The target was a type II toxin-antitoxin system RelE/ParE family toxin from Embleya hyalina.

Target sequence: MSYAVAYAPAAEVELRRLGPDPLRAFERGMGVLARDPYGHGSGPARAGYEDCRDATVADVVIRYEVSKSVLRVTVVRATPSPF

Starting minibinder sequence: SEEELKELEKFLSEEEKEKVKIIKKVLEKAAKKHPKYLSMEDVEEGLWFVIVFLWQGKKVGGNKKNVKKYAERFAKGVLKIKIEEAEEAAQ

Predicted complex (target, then binder):
């Protein structure tokens, strides 16, 4: 059972800065996150908002929203490593 | 915001909170030195990255000297990105 992954335009812009190998690693990591979007290492971005979460995926820090009713994770913010 | 960053810091160990303090000082100094390219919003975004990065037990330096070196490399990386963005916008 796995959530579908979608990207807000602002996150897409940032992710386009990744070269092909980091992007592939990120996409693999998003597959893992989509199987357990409340999993270890993620956390609520604000107290009281369990479905708005932050996590690190393949050295990219993201904010994402979980939509349980449609089984979707939407990445709304992404910041790749500056290195 | 500072309030949001403090909420995210709650999950960090005392050692990790100390690293965040060091990194904050370096980023603030970089923003003061390069105000054309780095804003306080950029400092907050950098801190957001570091705090969330630490949640997964990722290592950021080891001792105080190495954390400062990490922070300086981080600030240089952010500055480089902001300069490149400004140069592309001017073309």
């Amino acid at each position: 059972m796995s959530y579908a992954v979608a990207y807000a335009p602002a996150a897409e812009v940032e992710l386009r800065r990744l070269g092909p190998d980091p992007l592939r690693a990120f996409e693999r990591g998003m597959g893992v996150l989509a199987r357990d979007p409340y999993g270890h290492g993620s956390g609520p971005a604000r107290a009281g908002y369990e479905d708005c979460r932050d996590a690190t995926v393949a050295d990219v820090v993201i904010r994402y929203e979980v939509s349980k009713s449609v089984l979707r994770v939407t990445v709304v913010r992404a910041t790749p490593s500056p290195f | 915001s500072e309030e949001e960053l403090k909420e995210l810091e709650k999950f960090l160990s005392e050692e990790e909170k100390e690293k965040v303090k060091i990194i904050k000082k370096v980023l603030e100094k970089a923003a003061k030195k390069h105000p054309k390219y780095l804003s306080m919003e950029d400092v907050e975004e950098g801190l957001w990255f570091v705090i969330v990065f630490l949640w997964q037990g990722k290592k950021v330096g080891g001792n105080k000297k190495n954390v400062k070196k990490y922070a300086e490399r981080f600030a240089k990386g952010v500055l480089k990105i902001k300069i490149e963005e400004a140069e592309e916008a001017a073309q």

All structures and changes in binding described here were computational predictions, and none was checked by experiment.

## Candidate 1: Phe74Leu

Given Phe74Leu, the candidate was expected to bind far less well than the reference, the best design so far and initially the starting sequence. Leucine in the binder's helix 4 still met target Pro82 and Phe83, but probably covered these rings less well than phenylalanine. Despite new contacts elsewhere, binder Val52 and Gln56 lost their backbone hydrogen bonds with target Thr56. The swap was dropped.

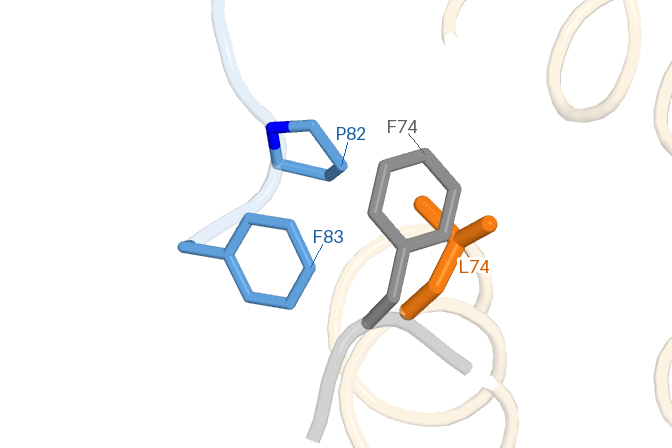
Phe74Leu beside target Pro82 and Phe83, with the old side chain in gray, the new one in orange and target residues in blue. Each close-up shows one of several predicted models, with close polar atoms joined by dashes; only those that persist from model to model count as bonds in the text.

## Candidate 2: Leu8Phe + Glu45Met

In terms of predicted binding, Leu8Phe + Glu45Met made the binder far inferior to the reference. Binder Leu8 in helix 1 had rested against target Ala45, and Glu45 in helix 3 had hydrogen-bonded to target Thr79. The candidate could not be placed reliably on the target, so crowding by the ring and loss of the polar contact remained only possible causes.

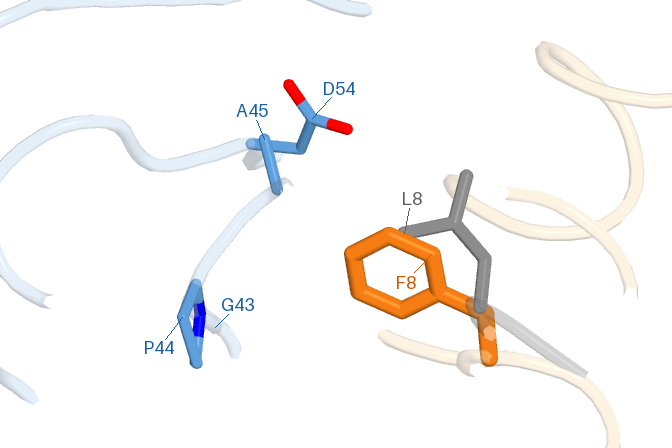
Leu8Phe, overlaid on the earlier pose, near target Gly43, Pro44, Ala45 and Asp54.

## Candidate 3: Gln56His + Arg73Glu

Gln56His + Arg73Glu was predicted to render the binder much less potent than the reference. Binder Gln56 in helix 3 had touched target Gly41 and hydrogen-bonded to the backbone of target Thr56, while Arg73 in helix 4 lay against target Phe83. No dependable complex emerged. Histidine may have lacked glutamine's flexible reach, or glutamate may have suited the aromatic ring poorly.

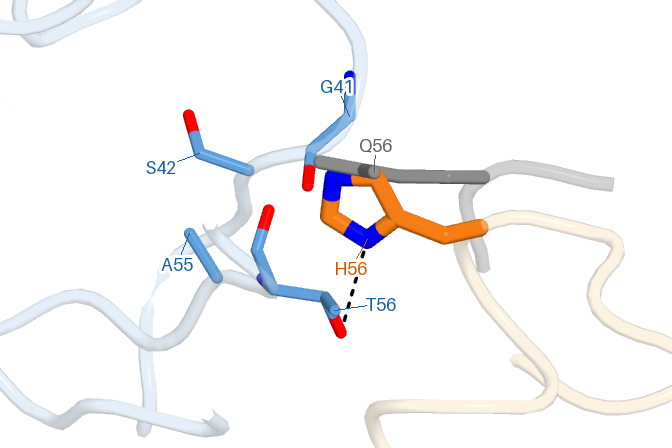
Gln56His near target Gly41, Ser42, Ala55 and Thr56.

## Candidate 4: Glu4Gly + Gln56Ile

With Glu4Gly + Gln56Ile, the complex was expected to form far less readily than that of the reference. Binder Glu4 had only grazed target Arg46, but glycine could have destabilized helix 1. Isoleucine had no polar group to replace the glutamine's bond to target Thr56. The binding arrangement was too uncertain to test either explanation.

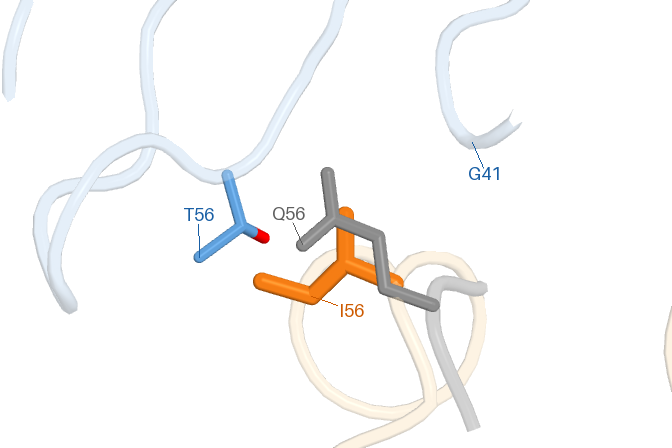
Gln56Ile, overlaid on the earlier pose, near target Gly41 and Thr56.

## Candidate 5: Phe53Tyr

Given Phe53Tyr, the candidate was expected to surpass the reference in binding. The ring in the binder's helix 3 kept its contacts with target Thr56 and Asp59, and the added hydroxyl hydrogen-bonded to Asp59. Supplying a donor to this acidic loop residue without sacrificing packing plausibly explained the gain. This candidate became the reference.

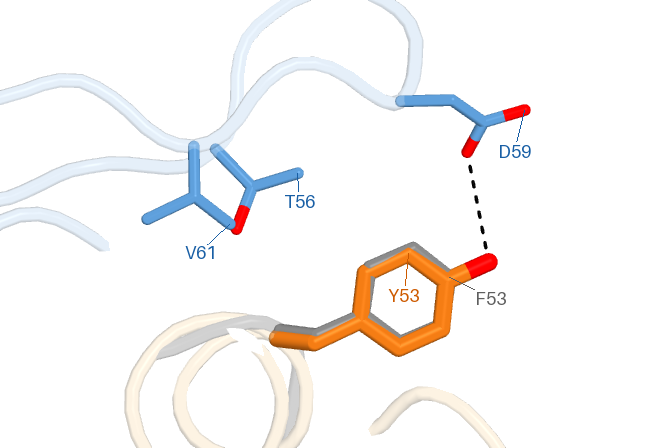
Phe53Tyr beside target Thr56, Asp59 and Val61.

## Candidate 6: Leu8His + Ile81Tyr

For binding the target, Leu8His + Ile81Tyr was computed to make the binder inferior to the reference. Binder His8 stayed against target Ala45 and added a hydrogen bond to target Asp54. In helix 4, Ile81 had touched target Arg17 and Pro82, whereas tyrosine retained only Arg17. Losing the proline contact may have outweighed the polar gains, which included a salt bridge from binder Glu4 to target Arg63. Neither swap was kept.

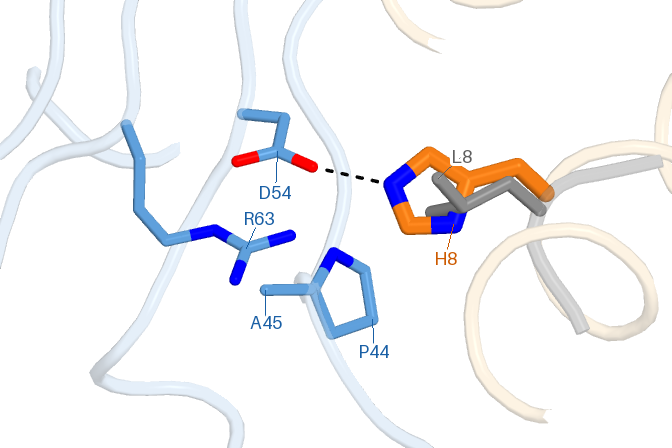
Leu8His among target Pro44, Ala45, Asp54 and Arg63.

## Candidate 7: Glu7Arg + Gln56Leu

Relative to the reference, Glu7Arg + Gln56Leu sharply lowered the binder's predicted potency. Binder Glu7 in helix 1 had merely brushed target Ala47, while Gln56 bonded to the backbone of target Thr56. The model found no convincing placement. Leucine again removed the amide at position 56, although the charge reversal near target Arg46 could also have contributed.

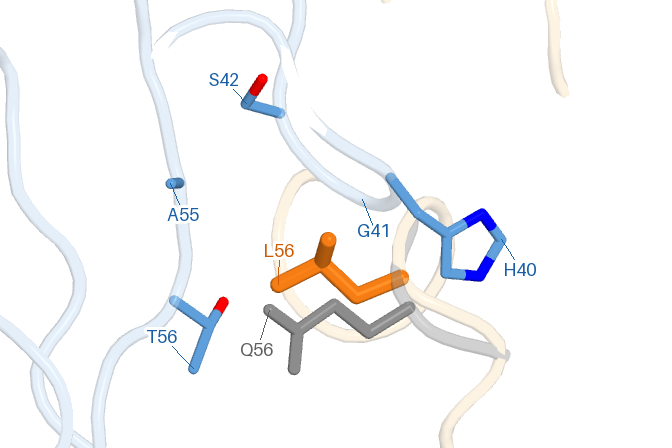
Gln56Leu, overlaid on the earlier pose, near target His40, Gly41, Ser42, Ala55 and Thr56.

## Candidate 8: Glu45Lys

After Glu45Lys, the complex was predicted to form about as readily as that of the reference. Binder Glu45 had made a salt bridge with target Arg77 and a hydrogen bond with target Thr79. Lysine paired with target Glu14 instead and leaned against Thr79. With partners of both signs nearby, one salt bridge apparently substituted for the other. The reference was unchanged.

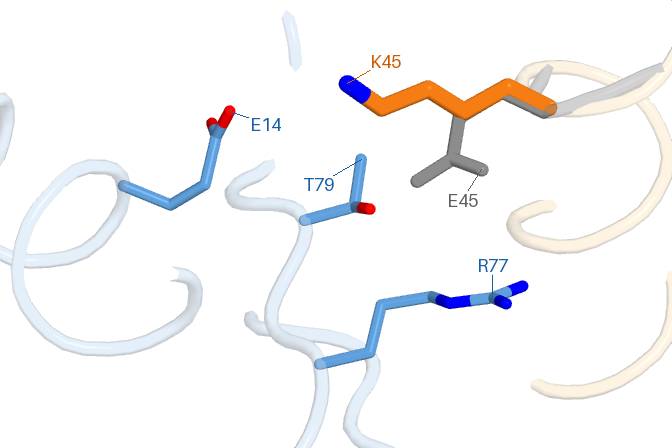
Glu45Lys among target Glu14, Arg77 and Thr79.

## Candidate 9: Glu45Leu + Tyr70Phe

Given Glu45Leu + Tyr70Phe, the candidate was expected to fall far short of the reference in binding. Binder Leu45 hardly reached target Arg77 and Thr79, and replaced neither of the glutamate's polar bonds. Phe70 in helix 4 preserved the tyrosine's contact with target Phe83. Binder Val52, Tyr53 and Trp55 also lost contacts. The uncharged residue at 45 seemed the likelier cause, but it was not tested alone.

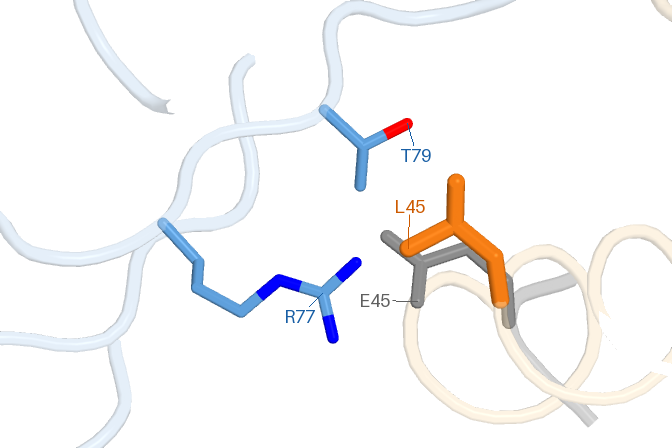
Glu45Leu near target Arg77 and Thr79.

## Candidate 10: Glu45Arg + Val52Phe

In predicted binding, Glu45Arg + Val52Phe left the binder far inferior to the reference. Binder Val52 in helix 3 had nestled against target Asp54, Ala55 and Val61, and the candidate yielded no trustworthy complex. Since lysine had been tolerated at 45, an oversized ring at 52 was the more plausible problem, though arginine was not ruled out.

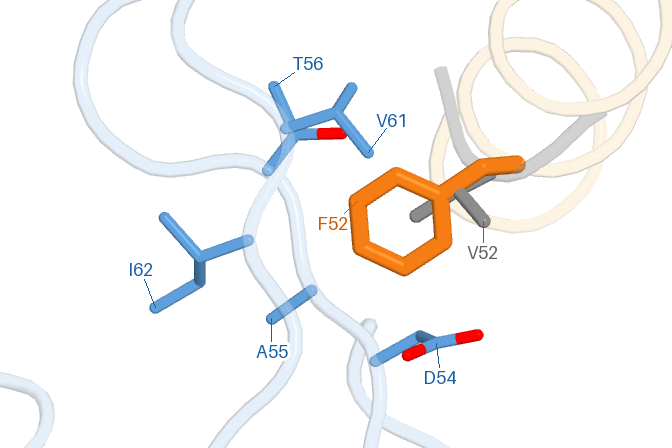
Val52Phe, overlaid on the earlier pose, against target Asp54, Ala55, Thr56, Val61 and Ile62.

## Candidate 11: Gln56Gly + Val78Leu

Gln56Gly + Val78Leu was predicted to render the binder less potent than the reference. Glycine gave up the glutamine's hold on target Thr56 and made no lasting contact. In the binder's helix 4, Val78 had sat against target Pro82, which the larger leucine only skimmed. Both losses may have mattered, and the pair was dropped.

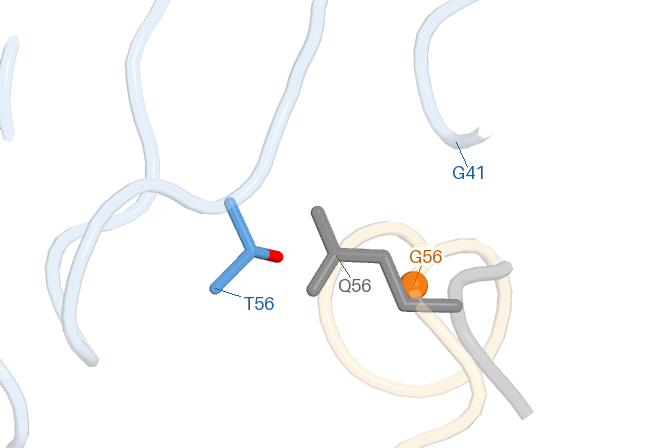
Gln56Gly near target Gly41 and Thr56.

## Candidate 12: Trp55Leu

With Trp55Leu, the complex was expected to form less readily than that of the reference. The tryptophan in the binder's helix 3 had spanned target Ser42, Gly43 and Asp54, whereas leucine touched only Pro44. Binder Leu8, Val52 and Tyr53 also lost contacts, although Glu4 and Gln56 gained polar ones. A shorter, nonpolar side chain probably engaged this loop too poorly, and the swap was not kept.

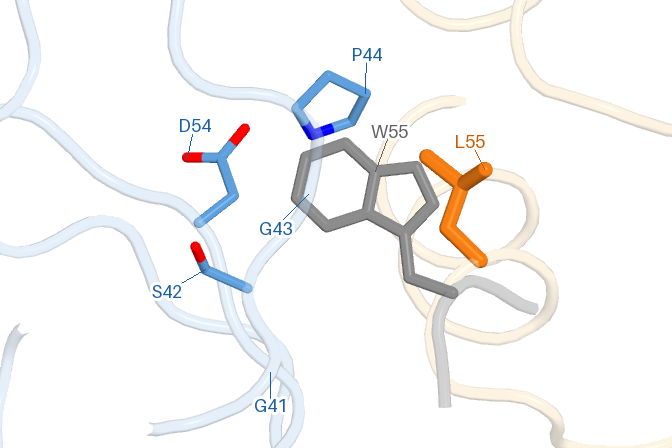
Trp55Leu beside target residues Gly41 to Pro44 and Asp54.

## Candidate 13: Trp48Asn + Ile81Arg

Given Trp48Asn + Ile81Arg, the candidate was expected to bind far more weakly than the reference. Binder Trp48 in helix 3 had hydrogen-bonded to target Asp54 and lain across target Val61, Ile62, Arg63 and Arg77, a surface too broad for asparagine to cover. Arginine at 81 would have brought a like charge toward target Arg17. Either could have been responsible, as no reliable arrangement was obtained.

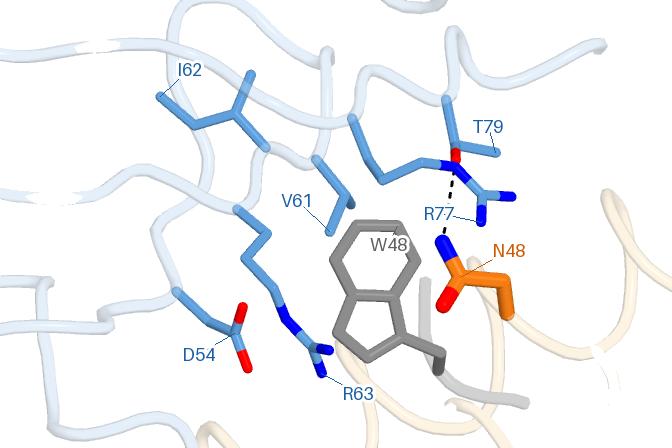
Trp48Asn among target Asp54, Val61, Ile62, Arg63, Arg77 and Thr79.

## Candidate 14: Glu7His + Val52Thr

In terms of modelled binding, Glu7His + Val52Thr made the binder far inferior to the reference. Binder His7 gained a hydrogen bond to the backbone of target Pro44 and contacts with target Arg46 and Ala47. Thr52 kept the valine's neighbours, but binder residues 52 and 56 lost their backbone hydrogen bonds with target Thr56, and Leu8 left target Ala45. Burying a hydroxyl beside target Val61 may have been costly, though the swaps were not separated.

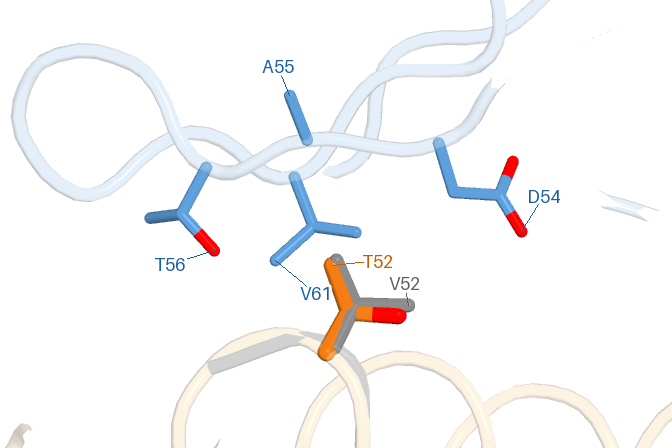
Val52Thr against target Asp54, Ala55, Thr56 and Val61.

## Candidate 15: Phe49Tyr + Trp55Arg

Phe49Tyr + Trp55Arg was predicted to render the binder more potent than the reference. Tyr49 in the binder's helix 3 still covered target Val61, Thr79 and Ser81, traded Pro80 for Pro82, and hydrogen-bonded to the backbone of Asp59. Arg55 gave up the tryptophan's packing against target Ser42 and Asp54 but bonded to the backbone of Gly43 and Pro44.

Both swaps thus offered donors to loop backbone, a plausible benefit that could not be credited to either alone. Elsewhere, binder Glu4 paired with target Arg63 and Phe11 reached target Pro44, while Val52 and Tyr53 lost some contact. This candidate became the reference.

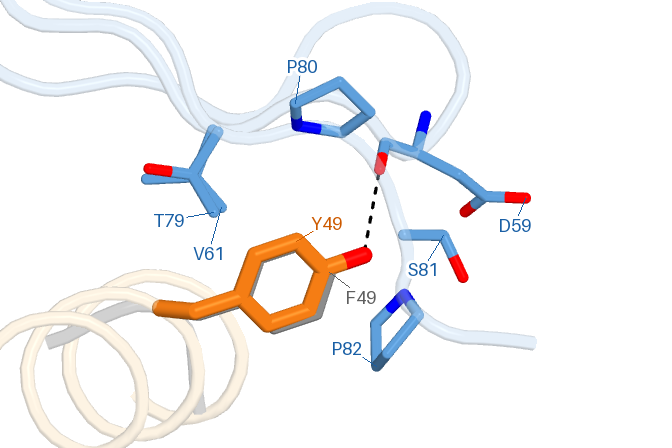
Phe49Tyr beside target Asp59, Val61 and Thr79 to Pro82.

## Candidate 16: Arg55Gln + Tyr70Leu

After Arg55Gln + Tyr70Leu, the complex was predicted to form far less readily than that of the reference. Binder Gln55 lost the arginine's bonds to target Gly43 and Pro44, and Leu70 lost the tyrosine's contact with target Phe83. Neither smaller side chain engaged the target consistently, suggesting that reach mattered at one or both sites. The pair was dropped.

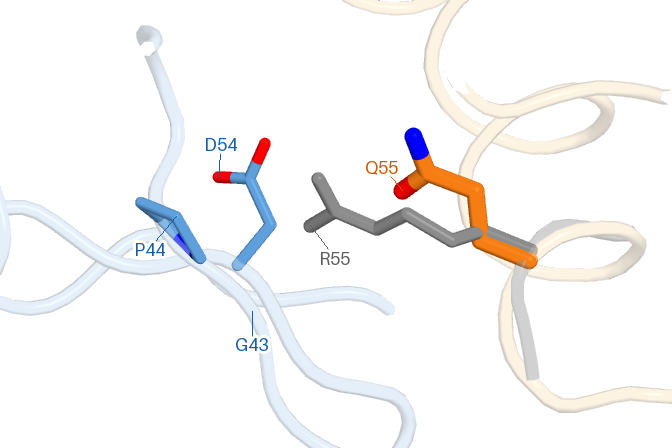
Arg55Gln near target Gly43, Pro44 and Asp54.

## Candidate 17: Ile23Val + Glu45Lys

Given Ile23Val + Glu45Lys, the candidate was expected to surpass the reference in binding. Position 23 in the binder's helix 2 stayed clear of the target. Lys45 exchanged the glutamate's hydrogen bond to target Thr79 for a salt bridge with target Glu14, while still touching Thr79. Binder Glu4 gained a salt bridge with target Arg77, but Glu85 lost one with target Arg17, and Arg55 lost its bond to target Gly43.

Glu45Lys alone had made little difference on an earlier reference, so the gain could have reflected Ile23Val, the intervening swaps or both, and the contacts did not settle this. Both swaps were kept.

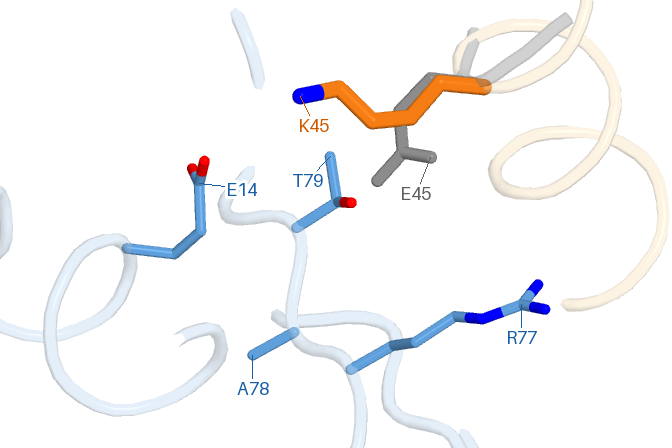
Glu45Lys among target Glu14, Arg77, Ala78 and Thr79.

## Final design and target preferences

Candidate 17 was the best overall, carrying Ile23Val + Glu45Lys + Phe49Tyr + Phe53Tyr + Trp55Arg. Its interface was modelled with confidence, and it was predicted to bind far better than the starting design.

Final sequence: SEEELKELEKFLSEEEKEKVKIVKKVLEKAAKKHPKYLSMEDVEKGLWYVIVYLRQGKKVGGNKKNVKKYAERFAKGVLKIKIEEAEEAAQ

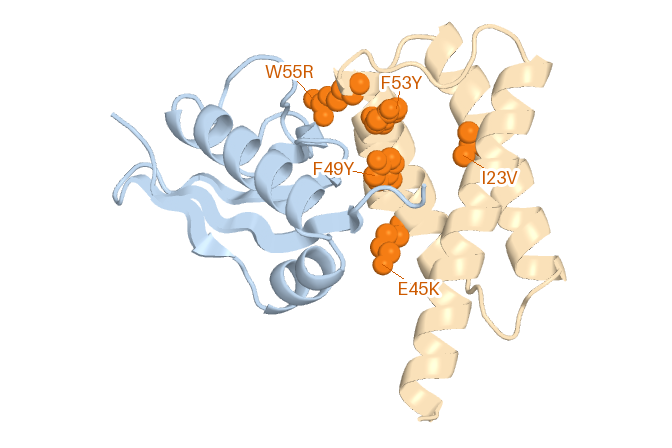
The final complex, with the target in pale blue, the binder in pale orange and side chains differing from the start as orange spheres.

The predictions favored a binder whose helix 3 set a large aromatic, Trp48, and a small hydrophobe, Val52, against the target strands around Asp54 and Val61. Around these, they favored hydrogen-bond donors: Tyr49 toward the backbone of target Asp59, a long Arg55 toward the target Pro44 loop, and Gln56 toward target Thr56. Tyrosine was also preferred at 53, although its bond to target Asp59 was absent from the final model.

Binder position 45 accepted glutamate facing target Arg77 or lysine facing target Glu14. In helix 1, Glu4 paired with target Arg63 and Arg77, while Leu8 and Phe11 covered the target loop from Pro44 to Ala47. In helix 4, Tyr70, Arg73, Phe74, Val78 and Ile81 enclosed target Pro82 and Phe83.

The clearest swaps to avoid were Phe74Leu and Trp55Leu, each predicted to weaken binding on its own. Evidence from paired swaps was less direct, but it argued against replacing Gln56, shrinking Trp48, making Val52 bulky or polar, and leaving position 45 uncharged.